The target is a bacterial globin domain, a member of a helical family known for holding heme. The site is a mostly helical surface where a cluster of hydrophobic side chains is bordered by polar and charged ones.

Target sequence: MSPDTTTHVQTSWEKIKPISEQAAQLFYGRLFEVYPEVRPMFKGDMKAQGRMLMAILSNAVDSLNKLEAIVQPVKNMGARHAGYGVNPGDYDKVAAALLWTLGQGLGDDFTPEVKAAWVEVYTLLADTMQAGAAEQAV

Starting nanobody (VHH): QWQLVESGGGLVQAGGSLRLSCTASGFAFELYVMGWYRQTAGNEREWVAFITGGGDADYADSVKGRFTISRDNAKNTVYLQMNSLKPEDTAVYYCAANEGIFAPPSWGQGTPVTVSS

Folding the sequences together gives this model.
């Protein structure tokens, strides 16, 4: 992953963090509006769930500086999610809602370059998770 | 596989302090958002605090200003410093590791905290 990709994601994320509550509301609102079939996968207090989403994304963004160290943990996470019933298509639904949310939160700062960087990062992580699921399917 | 082991609970007088610890197995600990939850009998677990791998913390309104969450990534340990304790803080406290929005947290066994008036 290029240094420019990492920089675009981390810099734009610093602009999202101050509006984390609003970003989480936008994300779940969009996700459930466009993909209502995923709503049963999310239980409990949605305010706490939103705080959790933002914290998980922040960790993923911070981990871009040490991608090699997280490959096996991310694979293990993917295998666990598959065992819980998460399908490959679910990652695409999350991607769509996340990119839409970033566009809303960043406005003019969500340039084509920033968007492409987020797509690259998300695709890498999702592919790594799905690779982990495939390795455990023996 | 990972395991979460809490410690530090006990009996304390109102106004006192306790420090809870939770040690995780040796995965990439900083990839996981660590948290503390608490539960009273007959109720669902209540969120208390989260901390990111980078150290950004967030708190439930009921504990903000009194509790501090911290982590030591080198030791795979998360802490909860509980000050100015109230009888309402009496609960079993659970360490949690959060790995994704689709998966439930991984839980420890819990450590009971009793705050007497």

Numbering is sequential along each chain, without an antibody scheme. All structures and effects on binding here are computed by a structure prediction model, not measured. Each mutant is built on and compared with the reference, the best design so far.

## Mutant 1

What does E30->I/Y32->F do in the binder's CDR1?

Result: It is predicted to improve binding, and becomes the reference. Position 30 gives up a salt bridge to target K66, and both new side chains only graze the target. In CDR3, binder E99 gains a hydrogen bond to target Y84, so the benefit may be indirect.

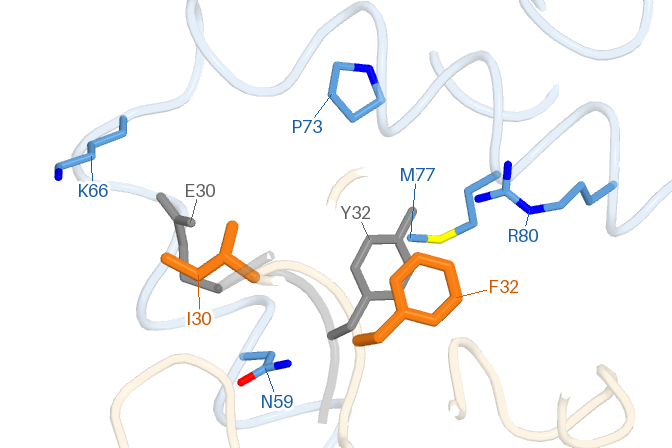
E30->I/Y32->F near target N59, K66 and R80, with old side chains gray, new ones orange and target residues blue. Dashes in these pictures mark polar contacts in a single prediction; the text follows the consensus of the predictions, so the two can differ.

## Mutant 2

How does I101->L/A103->G in CDR3 fare?

Result: The predicted effect is negative. Binder I101 rests against target F27, F42 and L53, whereas leucine keeps only L53. Glycine at 103 nearly loses touch with target Y84. Either loss of hydrophobic contact could be responsible.

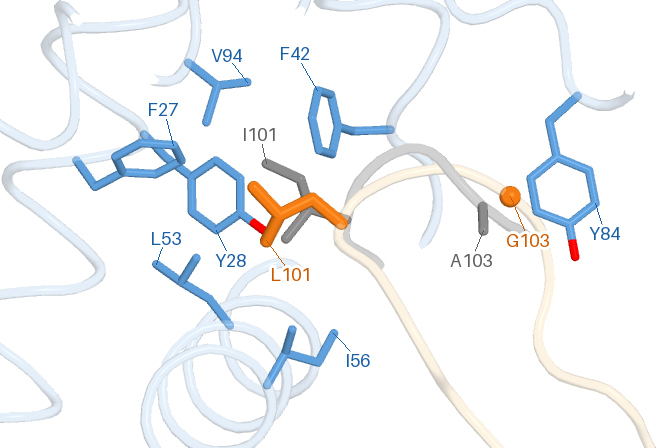
I101->L/A103->G with target F27, F42, L53 and Y84.

## Mutant 3

What follows from L31->F/N98->Q, in CDR1 and CDR3?

Result: A predicted loss. Binder L31 lies against target I70, P73 and M77, with a backbone hydrogen bond to N59; phenylalanine retains only P73. Binder position 98 meets target M52 either way, so suspicion falls on the bulkier ring at 31.

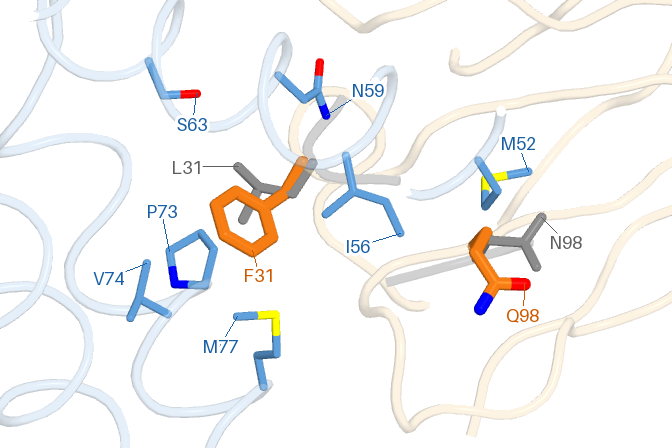
L31->F/N98->Q with target M52, N59, P73 and M77.

## Mutant 4

How does CDR3 respond to E99->D/A103->F?

Result: The pair is predicted to impair binding severely. The shorter aspartate keeps the salt bridge to target R80 but loses packing against R80 and H81 and the hydrogen bond to Y84. Binder F103 reaches target H81 and Y84, yet its neighbors F102 and P104 lose contacts, perhaps through crowding.

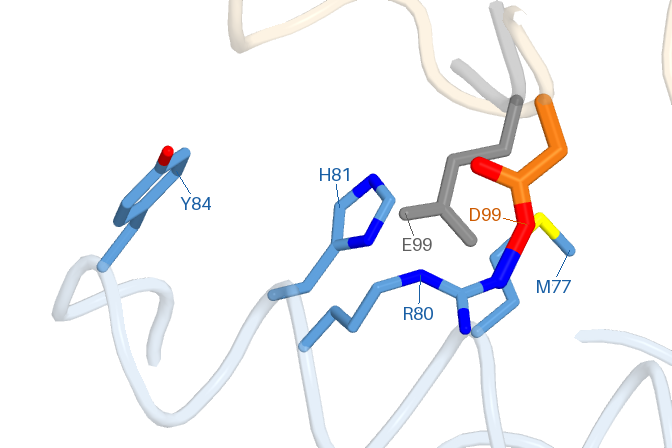
E99->D with target M77, R80, H81 and Y84.

## Mutant 5

What about E99->D/A103->S at the same positions?

Result: This is predicted to be harmful. Serine preserves the contact with target Y84, while aspartate sheds the same interactions as before. Position 99 seems to need glutamate's reach, beyond a negative charge alone.

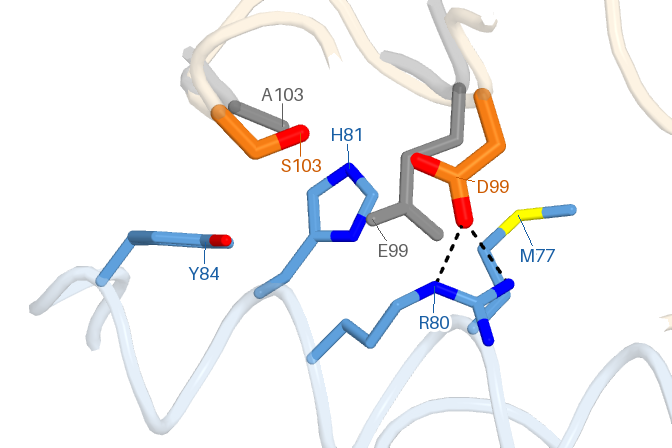
E99->D/A103->S with target M77, R80, H81 and Y84.

## Mutant 6

What is the effect of I30->N/P104->I, in CDR1 and CDR3?

Result: A large predicted loss. Binder N30 makes a backbone hydrogen bond to target N59, and binder I104 still meets target Y84. Despite some new contacts nearby, binder E99 loses its hydrogen bond to Y84, A103 its packing there, and I101 its contact with target F42. Proline's rigidity may help hold CDR3 in shape.

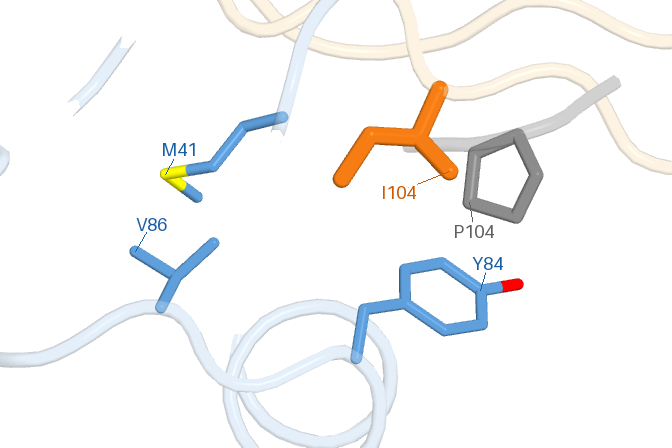
P104->I with target M41, Y84 and V86.

## Mutant 7

How does A28->Y/L31->Y in CDR1 compare with the reference?

Result: It is predicted to impair binding. Binder position 28 stays against target P73. At 31, tyrosine keeps target I70 and P73 but loses M77 and the backbone hydrogen bond to N59, again suggesting a poor fit for a ring. Binder E99 also loses its bond to target Y84.

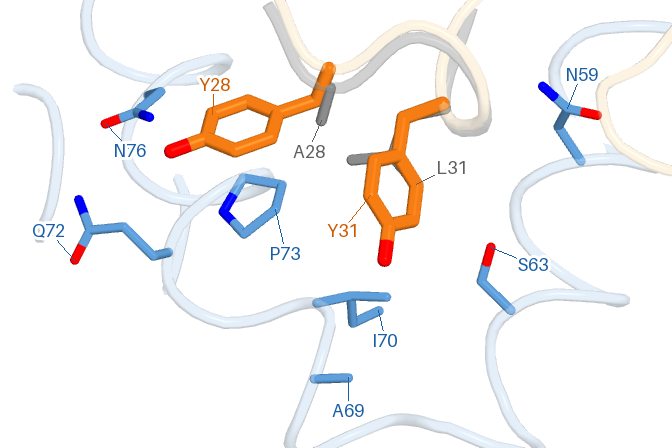
A28->Y/L31->Y with target N59, I70 and P73.

## Mutant 8

What happens with D58->E/P104->G, in CDR2 and CDR3?

Result: The predicted effect is negative. Binder D58 forms a salt bridge with target R51, which the longer glutamate only brushes. Glycine at 104 loses the contact with target Y84 and may loosen the loop. This mutant cannot separate the two effects.

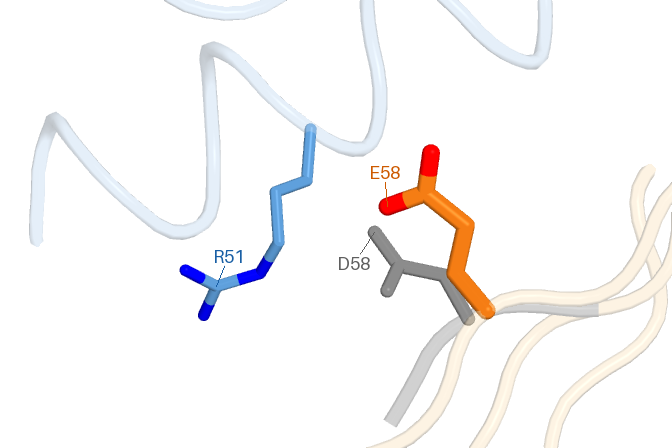
D58->E beside target R51.

## Mutant 9

Does I30->L/F102->N, in CDR1 and CDR3, help or hurt?

Result: It is predicted to be harmful. Binder F102 nestles among target M41, F42, V86, D90 and V94, and the small, polar asparagine keeps only F42. The salt bridge from binder D58 to target R51 also goes. These losses probably outweigh the contacts of binder L30 with target N59 and K66.

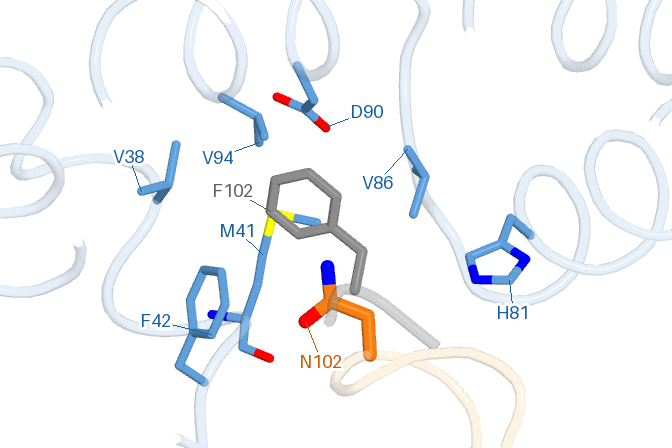
F102->N with target M41, F42, V86 and V94.

## Mutant 10

What does E99->D/F102->K do in CDR3?

Result: The predicted effect is strongly negative. Aspartate again falls short of target H81 and Y84. Lysine touches target M41 and V86 and hydrogen-bonds to the backbone of G85, but loses F42, D90 and V94. A charge probably suits this largely hydrophobic patch poorly.

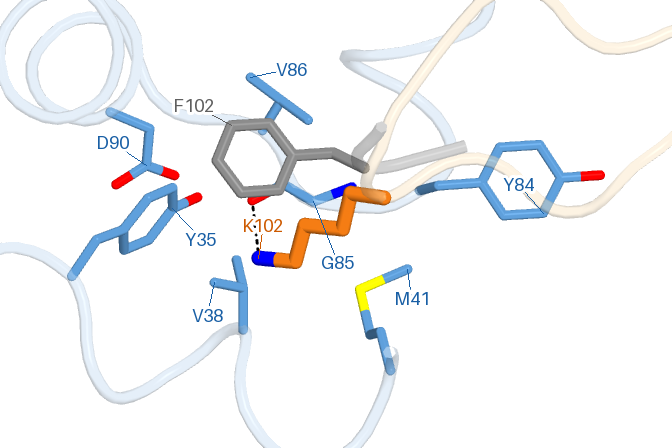
F102->K with target M41, G85 and V86.

## Mutant 11

How does G53->Y/D58->E in CDR2 fare?

Result: A predicted gain, and both substitutions enter the reference. Tyrosine keeps the backbone hydrogen bond to target N59 and adds a hydrogen bond to K66. Binder I30 settles against target S63 and I70, while binder L31 loses I70 and its bond to N59. Since glutamate again forfeits the salt bridge to target R51, tyrosine is the likelier contributor, though it is not tested alone.

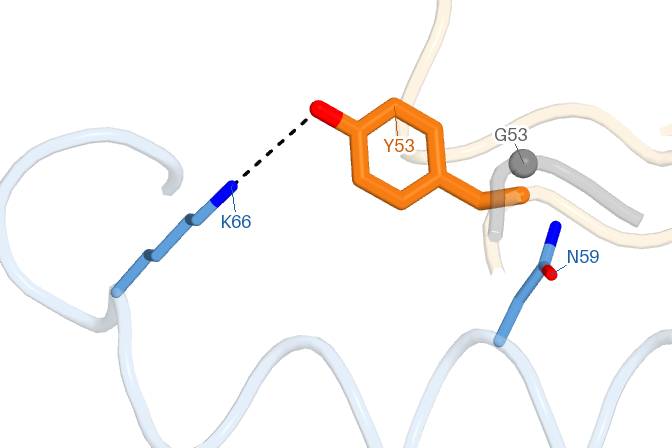
G53->Y with target N59 and K66.

## Mutant 12

What comes of F50->Q/N98->Q, in CDR2 and CDR3?

Result: The pair is predicted to be helpful and is carried forward. Binder position 50 trades contact with target M52 for a hydrogen bond to the backbone of R51. Binder Q98 stays against M52, and binder F102 loses target D90. The new bond is a plausible cause, but a contribution from Q98 cannot be excluded.

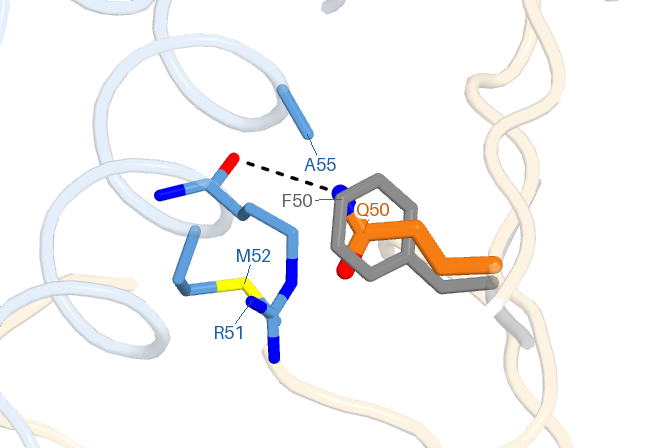
F50->Q with target R51, M52 and A55.

## Mutant 13

How does CDR1 respond to I30->Y/V33->F?

Result: The predicted loss is large. Tyrosine gains target P73 but loses S63 and the backbone bond to N59, while phenylalanine exchanges target I56 for R51. Binder Q50 loses its hydrogen bond, and binder E44 approaches the like-charged target D45. The larger rings may shift the whole nanobody.

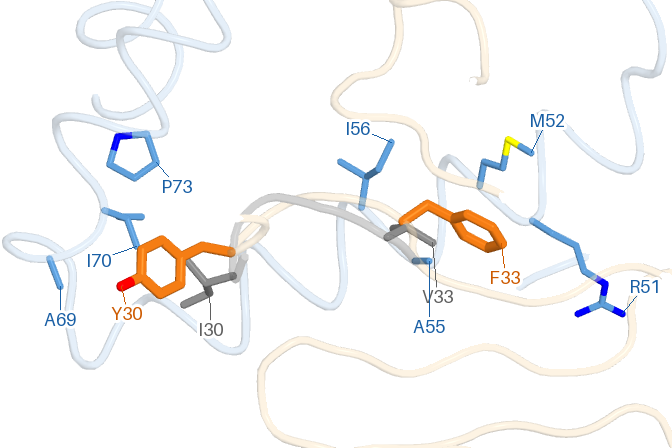
I30->Y/V33->F with target R51, I56, I70 and P73.

## Mutant 14

What is the effect of E99->R/F102->Y in CDR3?

Result: It is predicted to impair binding greatly. The model cannot place this binder reliably, so there are no new contacts to explain the outcome. Arginine would replace the salt bridge to target R80 with a like charge, and tyrosine would bring a hydroxyl to the hydrophobic patch, but both explanations are conjecture.

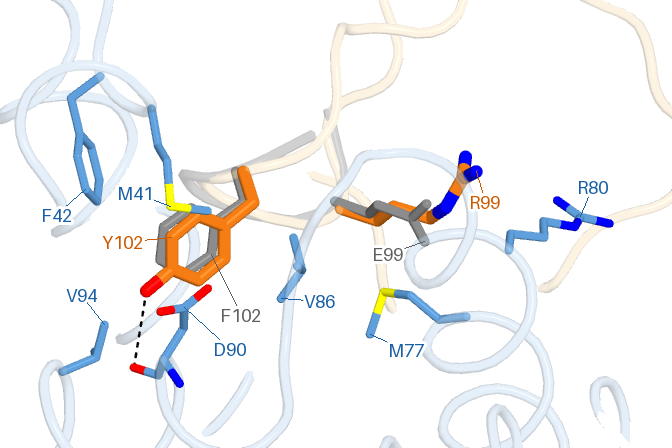
E99->R/F102->Y with target M41, F42, R80 and V86.

## Mutant 15

What happens with I30->D/F102->I, in CDR1 and CDR3?

Result: This is predicted to be very harmful. Aspartate leaves target N59, S63 and I70 for P73 and a salt bridge with R80, suggesting a displaced CDR1. Isoleucine keeps target F42 and V86 but misses M41 and V94. Binder D56 also ends up near the like-charged target D62.

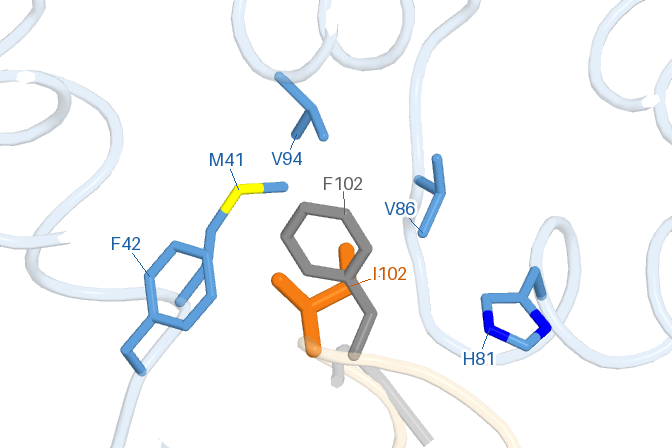
F102->I with target M41, F42, V86 and V94.

## The final design

Mutant 12 is the best overall, with a confidently modelled interface and a large predicted gain over the start. It carries E30->I/Y32->F/F50->Q/G53->Y/D58->E/N98->Q.

Final sequence: QWQLVESGGGLVQAGGSLRLSCTASGFAFILFVMGWYRQTAGNEREWVAQITYGGDAEYADSVKGRFTISRDNAKNTVYLQMNSLKPEDTAVYYCAAQEGIFAPPSWGQGTPVTVSS

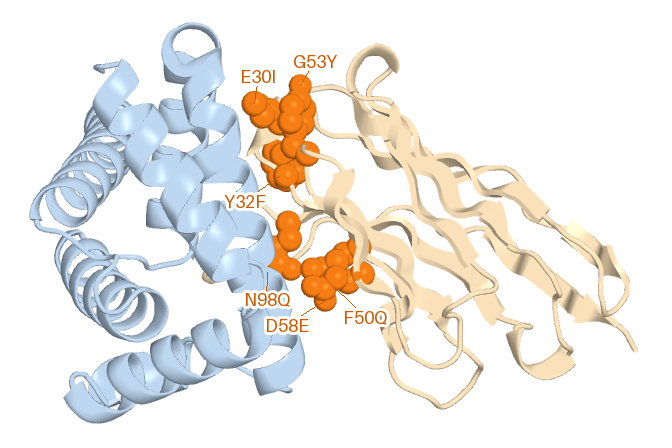
The final complex, with the target pale blue, the binder pale orange and side chains that differ from the start as orange spheres.

## What this target wants

The predictions favor a CDR3 that fits the hydrophobic cluster: isoleucine at 101 against target F27, F42 and L53, and phenylalanine at 102 against target M41, F42, V86 and V94. They favor glutamate at 99, long enough to reach target R80, H81 and Y84, with alanine at 103 and proline at 104 beside Y84.

In CDR1, they favor aliphatic side chains: binder I30 near target S63 and I70, L31 on target P73, and V33 on target M52, A55 and I56. In CDR2, the preferred design has binder Q50 bonding to the backbone of target R51, binder D56 paired with target K17, and tyrosine at 53. That tyrosine keeps its backbone bond to target N59, although its bond to K66 is absent from the final model.

The predictions disfavor mutants that shorten or reverse the charge of binder E99, replace I101, F102 or P104, or put aromatic rings at 30, 31 or 33. Because the substitutions come in pairs, each preference for a single position remains an inference.